A broad, oily protein surface edged with charged side chains poses a problem of fit: a binder has to cover the nonpolar parts with side chains of suitable shape while accommodating the polar groups among them. The surface here belonged to V-type ATP synthase subunit F from Candidatus Desantisbacteria, and the binder was a helical minibinder of 78 residues.

Target sequence: MNKVAVIGVESSVLVFKFLNVDVFPVKDARGCVEVLRKIIGKYSIIFIDELFIDEASSLISESDRDIAMTIIPLPLQGRSSGNAVKRIKDFIRKAMGISVS

Starting binder: SELLEIIMGLKPESFEELKKELEELIEELEPKNKKGAEKAFNFVLEWYENGEYEKAKATAIILIIVAYLKIEKQEAAQ

Modelled complex:
């Protein structure tokens, strides 16, 4: 079981469809918990929008005992300032070689 | 969004560049974020060694993005 899943609001997670991962768009925290219950144990890594972490906290705590998987909060909320995005862009330019430097 | 623009432009040439950057970023994470990131990194390494190159590269890119965002939040909280 070597799969990656992303759960979050559609507008926030649509971008991950380009990275060959399974995307589960949801409308709210209850939808997130419903999806998580269905897919927990089927994925090695599950990324969950930080917006929903409090509601999902009991399932996340249960998963911490499973060495075969991890759940990682996605910090997509709010202050998408310029700084982190700039560092990400700079790294990608470096990693893609001269054409983007 | 800017994340969409970044992800659509991703064509990393080498897994070693992704691996090196992710290792450095994980060392910058607060303890509460570090354990999960290390576990995910170990999955990425295993997948790459087993020939699952696309999955490993895609996952490494996501982890790098997430780590930068978490580090930004850590710095803003200081």
């Amino acid at each position: 079981m070597n799969k990656v899943a992303v759960i979050g609001v559609e507008s926030s997670v649509l971008v991950f469809k380009f990275l060959n991962v399974d995307v589960f768009p949801v409308k709210d925290a209850r939808g997130c918990v419903e999806v998580l219950r269905k897919i927990i144990g089927k994925y090695s890594i599950i990324f969950i929008d930080e917006l929903f972490i409090d509601e999902a906290s009991s399932l996340i705590s249960e998963s911490d005992r499973d060495i075969a998987m991890t759940i990682i909060p996605l910090p997509l909320q709010g202050r998408s300032s310029g700084n982190a995005v700039k560092r990400i862009k700079d790294f990608i330019r470096k990693a893609m070689g001269i054409s983007v430097s | 969004s800017e994340l969409l623009e970044i992800i659509m432009g991703l064509k990393p040439e080498s897994f070693e560049e992704l691996k090196k950057e992710l290792e450095e970023l994980i060392e910058e994470l607060e303890p509460k974020n570090k354990k999960g990131a290390e576990k995910a990194f170990n999955f990425v390494l295993e997948w790459y060694e087993n020939g699952e190159y696309e999955k490993a590269k895609a996952t490494a890119i996501i982890l790098i993005i997430v780590a930068y965002l978490k580090i930004e939040k850590q710095e803003a909280a200081q």

All structures were computed, and every effect on binding was judged from the modelled interface, with nothing measured.

In the starting model, binder helix 1 lay against target V15, F16, F18, L19, I88 and I92, and helix 2 touched target R87 and F91. Helices 3 and 4 covered the strands bearing target V4, I45 and F47, with helix 4 continuing to target P75 and A84. Each mutant was made from the best design so far and compared with it.

## Mutant 1: A58→F

A58→F gave a poorer predicted binder and was dropped. The small alanine in binder helix 4 had rested against target L19, whereas the mutant could not be placed on the target with confidence. A phenyl ring may have needed more room than this spot offered.

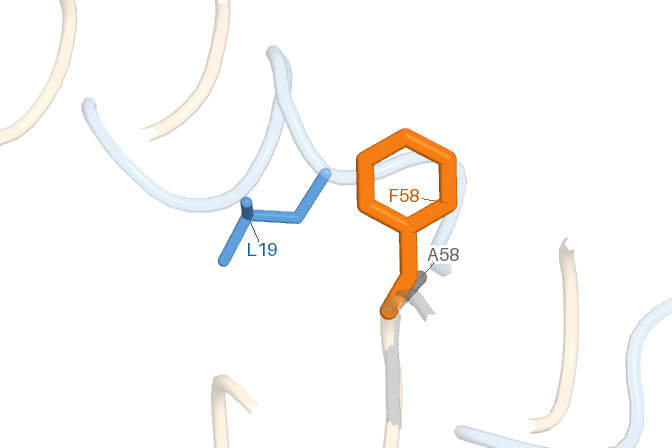
Binder A58→F beside target L19, with the old side chain gray, the new one orange and target residues blue. Only one of the repeated predictions is pictured each time, with dashes for its possible hydrogen bonds; the text goes by what most predictions agree on, which may be fewer bonds.

## Mutant 2: I7→F + M8→V + I62→L

With I7→F + M8→V + I62→L, predicted binding was essentially unchanged, and the starting design stayed. In binder helix 1, F7 still covered target V15, F16 and L19, and V8 still met target F18. In helix 4, L62 kept target F16, L19 and F47 but lost V21. The patch apparently tolerated this exchange of one set of nonpolar shapes for another.

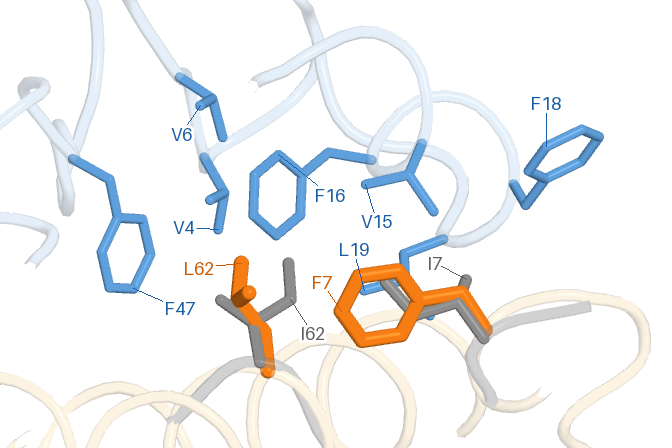
Binder I62→L and I7→F with target V4, V6, V15, F16, F18, L19 and F47.

## Mutant 3: V66→S

V66→S made a much better predicted binder and became the best design so far. The valine in binder helix 4 had packed against target F47, while the serine only grazed target I72, P73, L74 and P75. Elsewhere, binder W47 and E52 picked up target K3.

Giving up a hydrophobic contact is usually costly. Here, a smaller, polar side chain may have fitted more comfortably beside the exposed backbone of the target loop. A later model, with the serine hydrogen-bonded to the backbone of target P73, supported that inference.

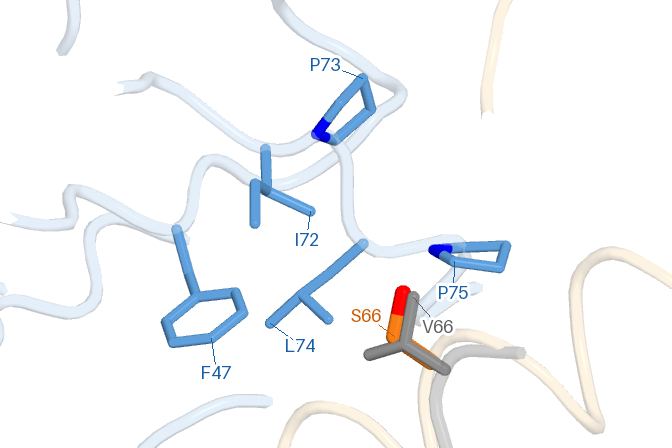
Binder V66→S with target F47, I72, P73, L74 and P75.

## Mutant 4: L3→Y + L10→Y + A40→L

Predicted binding fell sharply with L3→Y + L10→Y + A40→L, which was discarded. Binder L3 had touched target V15, L10 had lain against target I88, F91 and I92, and A40 had met target I45. The mutant had no reliable modelled placement. All three replacements added bulk at nonpolar contacts, so crowding was plausible, but no single one could be blamed.

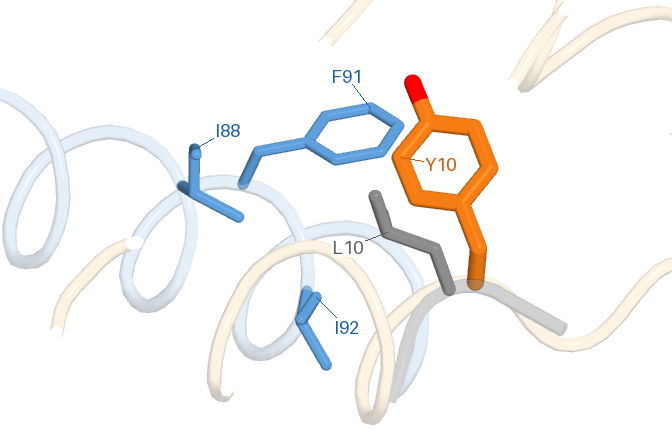
Binder L10→Y with target I88, F91 and I92, the mutant overlaid on the earlier design's pose.

## Mutant 5: E17→V

E17→V produced a far poorer predicted binder and was not kept. The glutamate in binder helix 2 had only brushed target F91 and I98. The valine made no consistent contact, and the binder adopted a different pose. Such slight contacts did not explain the loss, although valine's low helix propensity may have contributed.

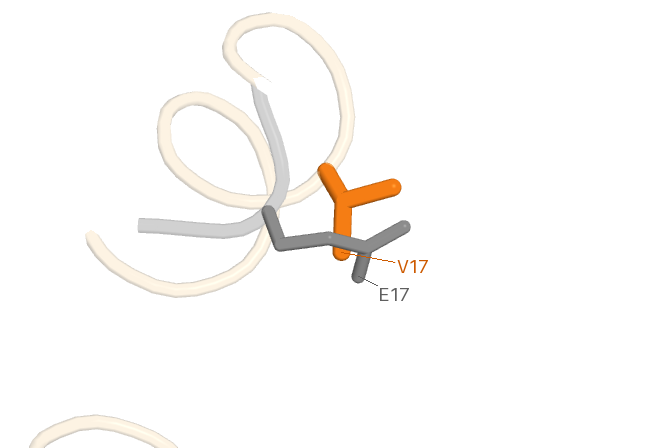
Binder E17→V, with the old binder overlaid on the new pose and no target residue near enough to draw.

## Mutant 6: T59→F

T59→F greatly reduced predicted binding and was rejected. The threonine in binder helix 4 had touched target V4, whereas the ring reached target F16, V21 and F47. The binder shifted, however: its L4 left target F18, its I7 left target L19, and its K39 lost a hydrogen bond to the backbone of target D66. The ring probably acted as a wedge, gaining local contacts at the expense of the wider fit.

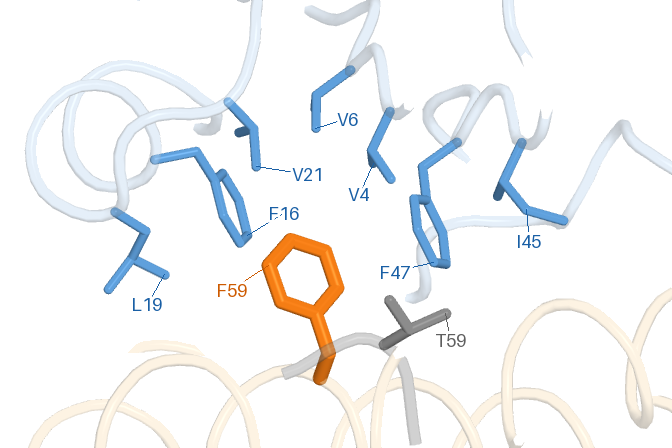
Binder T59→F with target V4, V6, F16, L19, V21, I45 and F47.

## Mutant 7: E13→D

E13→D left predicted binding about where it was and was not adopted. The glutamate, in the loop after binder helix 1, had skimmed target I92 and A95, and the shorter aspartate made no lasting contact. Both acids were presumably marginal to this nonpolar part of the interface.

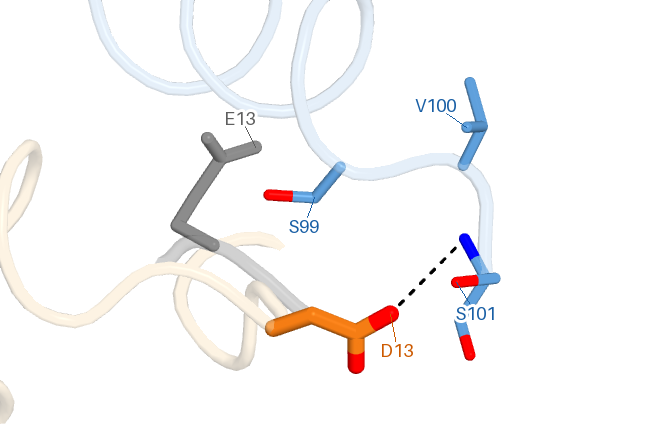
Binder E13→D near target S99, V100 and S101, with the old binder overlaid on the new pose.

## Mutant 8: K55→E

Predicted binding improved with K55→E, which joined S66 in the best design so far. The lysine in binder helix 4 had hydrogen-bonded to the backbone of target M1, while the glutamate lay against target K3. A negative charge likely suited that lysine and the nearby amino terminus, although no salt bridge appeared there. Farther away, binder E2 gained a salt bridge to target K89, and binder L3 and I6 gained target F16 and V85, respectively.

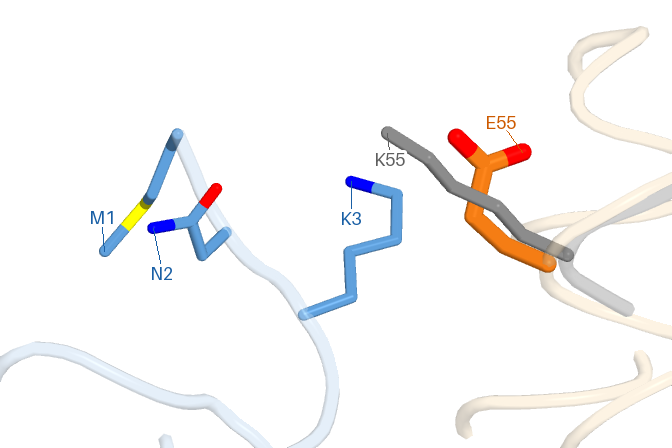
Binder K55→E with target M1, N2 and K3.

## Mutant 9: L25→N + E28→K + L69→V

The combination L25→N + E28→K + L69→V was a much poorer predicted binder and was set aside. In binder helix 2, L25 had grazed target R87 and E28 had formed a salt bridge with it; neither replacement held a contact. In helix 4, V69 still touched target P75, as the leucine had. Reversing the charge opposite an arginine was a plausible cause, but its effect was not isolated.

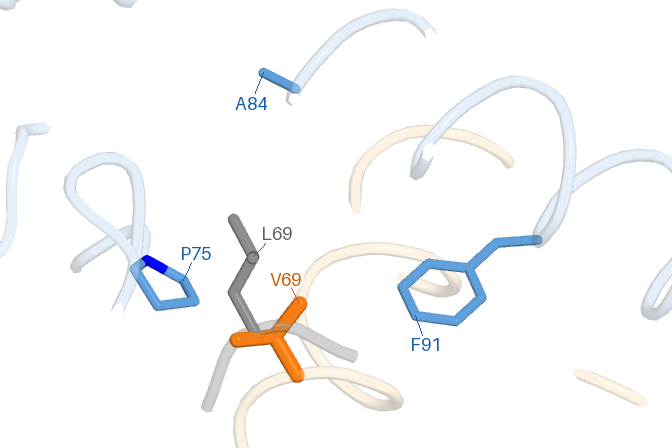
Binder L69→V with target P75, A84 and F91.

## Mutant 10: E21→K

E21→K reduced predicted binding and went no further. In binder helix 2, glutamate and lysine both lay against target F91, while elsewhere binder I6 lost target V85 and binder E13 lost target A95. The local contacts offered no clear explanation, and one substitution could not establish a charge preference.

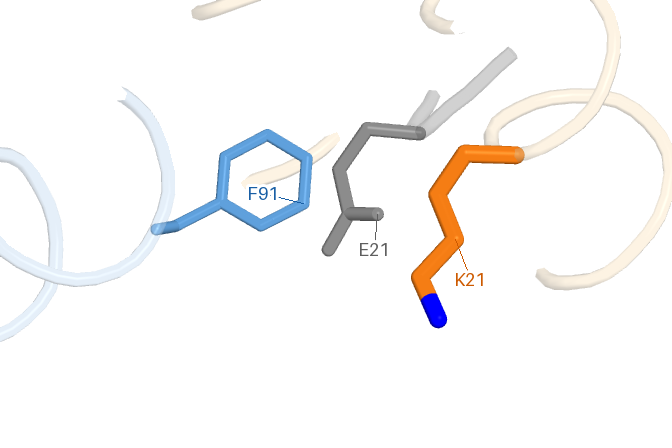
Binder E21→K beside target F91.

## Mutant 11: I62→F + L63→K + E72→I

I62→F + L63→K + E72→I, all in binder helix 4, reduced predicted binding severely and was discarded. Binder I62 had nestled among target F16, L19, V21, F47 and L74, and L63 had touched target F47. Binder E72 had hydrogen-bonded to the backbone of target G82, N83 and A84. The mutant took another pose, in which none of the new side chains held a contact. Added bulk, a charge against an aromatic ring and lost hydrogen bonds could each have contributed.

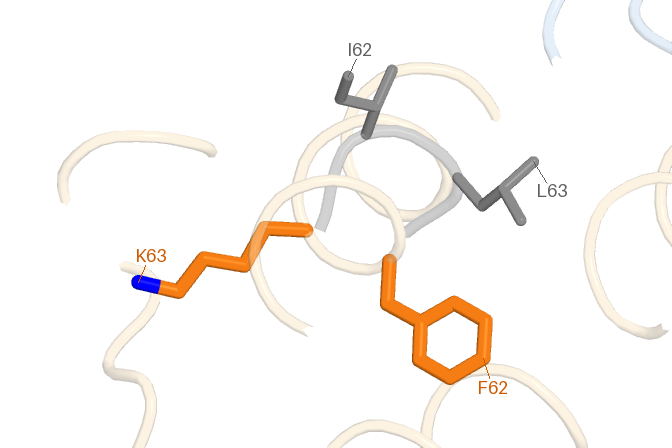
Binder I62→F and L63→K, with the old binder overlaid on the new pose and no target residue near enough to draw.

## Mutant 12: L10→F + A40→V + E72→R

A far poorer predicted binder came from L10→F + A40→V + E72→R, and it was not retained. Binder F10 kept target I92 but traded F91 for M96, and binder V40 reached beyond target I45 to F47 and I72. Binder R72 lost the glutamate's backbone hydrogen bonds and brought a positive charge close to target R87. That looked unfavorable, since arginine cannot replace a carboxylate as an acceptor, but the enlarged nonpolar residues might also have mattered.

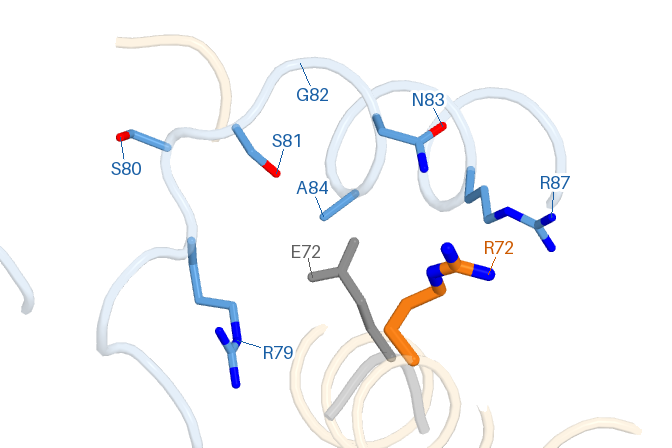
Binder E72→R with target R79, S80, S81, G82, N83, A84 and R87.

## Mutant 13: K39→A

K39→A yielded a poorer predicted binder, so the lysine stayed. From binder helix 3, it had hydrogen-bonded to the backbone of target D66 and M69 and packed against target I67 and T70. Alanine hardly reached T70, and neighboring binder F43 lost target A68 and M69. The lysine's long chain and amino group probably helped secure this edge.

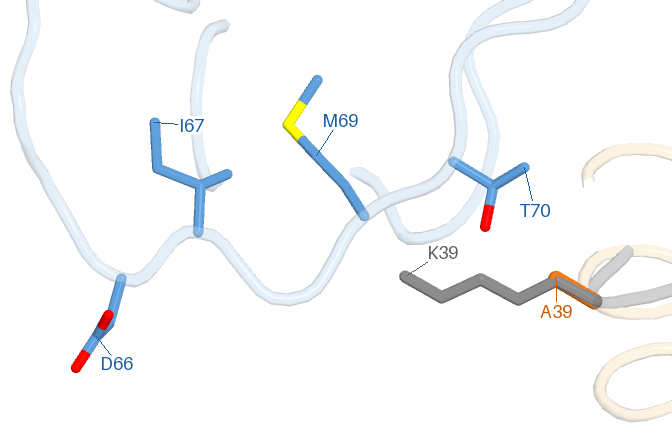
Binder K39→A with target D66, I67, M69 and T70.

## Mutant 14: L4→I

Predicted binding was reduced by L4→I, which was dropped. The leucine in binder helix 1 had packed against target F18, whereas isoleucine met target V15 instead. Binder L3 lost target V15 and F16, and binder K11 lost its hydrogen bond to the backbone of target F18. The two isomers are similarly hydrophobic, so branching nearer the backbone probably altered how the helix sat.

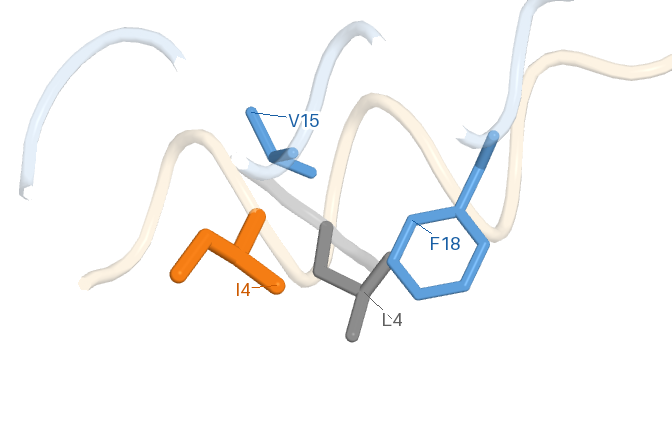
Binder L4→I with target V15 and F18.

## Mutant 15: E13→V + F43→I + Y68→A

E13→V + F43→I + Y68→A gave a better predicted binder, and all three substitutions entered the best design so far. Where binder E13 had touched only target A95, valine also reached target F91 and M96, and neighboring binder P12 gained M96 too. In binder helix 3, I43 kept target I45 but gave up the phenylalanine's contacts with target S44, A68 and M69. In helix 4, binder A68 met target A84 and I88, where tyrosine had met R87 and I88.

Better nonpolar coverage by the loop, or closer seating after the removal of two rings, could have accounted for the gain. The credit belonged to the set, which also came through the loss of binder K39's hydrogen bond to target D66.

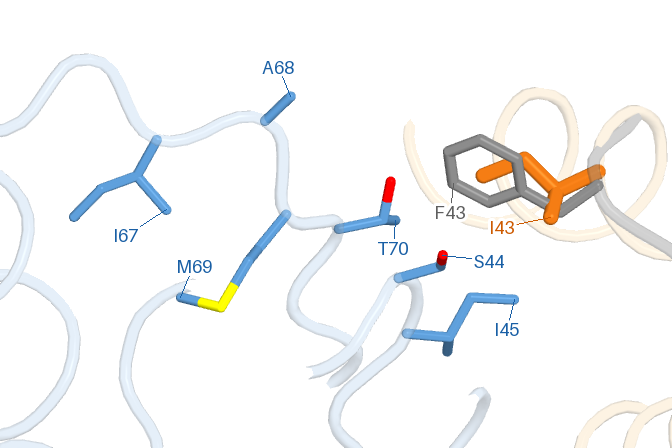
Binder F43→I with target S44, I45, I67, A68, M69 and T70.

## Mutant 16: E21→R

With E21→R, predicted binding hardly moved, and the glutamate was retained. By now binder E21 formed a salt bridge with target R87 besides touching target F91. Arginine kept the F91 contact but put like charges together, while binder E75 gained a salt bridge to R87, perhaps compensating. Since lysine had fared worse in an earlier background, charge alone did not explain this position.

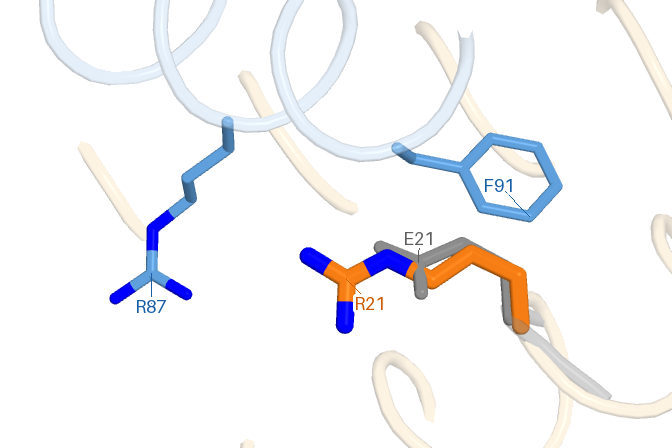
Binder E21→R with target R87 and F91.

## Mutant 17: L25→H

L25→H was a poorer predicted binder and was rejected. The leucine in binder helix 2 had packed against target R87, but histidine held no contact, and binder E21 lost its salt bridge to that arginine. Leucine may have supported the arginine's hydrocarbon stem better than a polar residue could, consistent with the contact also vanishing with asparagine in mutant 9.

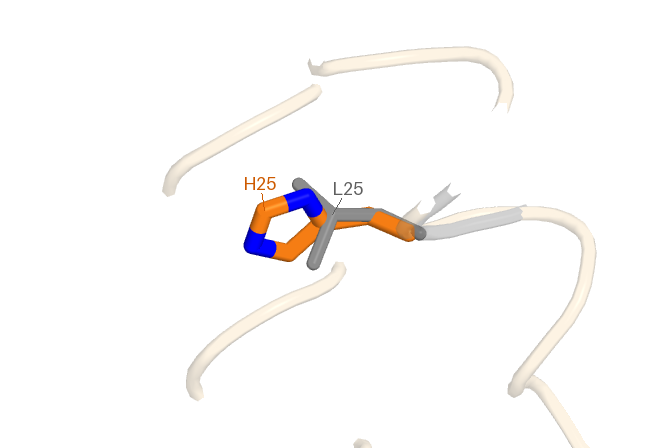
Binder L25→H, with the old binder overlaid on the new pose and no target residue near enough to draw.

## Mutant 18: V13→M

V13→M left predicted binding effectively unchanged, so valine remained. In the binder loop, valine had touched target F91, A95 and M96, while methionine kept only F91. Nearby binder P12 and E17 also lost contacts with that target helix. These peripheral contacts apparently mattered little, which cautioned against crediting valine alone for mutant 15.

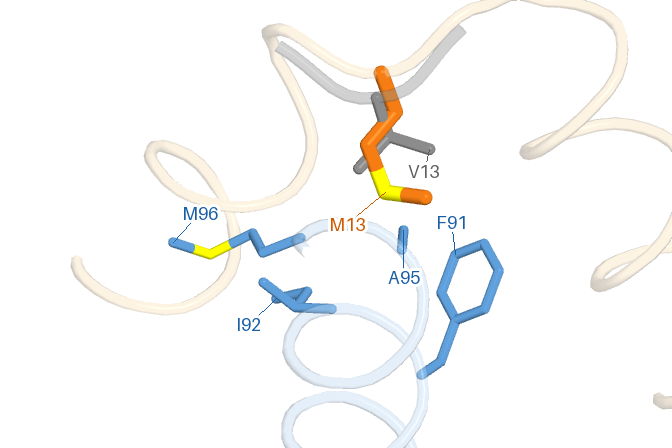
Binder V13→M with target F91, I92, A95 and M96.

## The design and its target

The best design overall was mutant 15, carrying E13→V + F43→I + K55→E + V66→S + Y68→A. It was a much better predicted binder than the start, and its interface was modelled with confidence.

Final binder: SELLEIIMGLKPVSFEELKKELEELIEELEPKNKKGAEKAFNIVLEWYENGEYEEAKATAIILIISAALKIEKQEAAQ

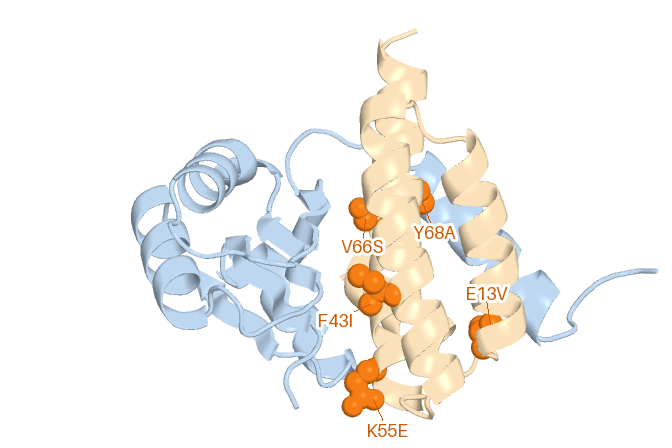
The whole final complex, with the target pale blue, the binder pale orange and side chains that differ from the start as orange spheres.

The predictions favored nonpolar side chains of suitable size across the center of the site. Binder L4, I7, I62 and L63 covered the patch formed by target V15, F16, F18, L19 and F47, while binder I6 and L10 covered the helix bearing target I88, F91 and I92. Some reshaping was tolerated, but small residues were preferred to phenylalanine at binder positions 58 and 59, and leucine to isoleucine at 4. The largest predicted gain came from a small, polar serine at binder position 66, beside the backbone of target P73. Binder V13, I43 and A68 were favored as a set.

At the edges, the predictions favored glutamate at binder position 55 near target K3, lysine at 39 near target T70, and leucine at 25 against target R87. Binder E28, paired with target R87, and binder E72, hydrogen-bonded to the backbone around target N83 and A84, also seemed worth preserving, though they were changed only in combinations. The changes to avoid were valine at binder position 17, lysine at 21, polar replacements at 25 and, most generally, added bulk where the two proteins already fitted closely.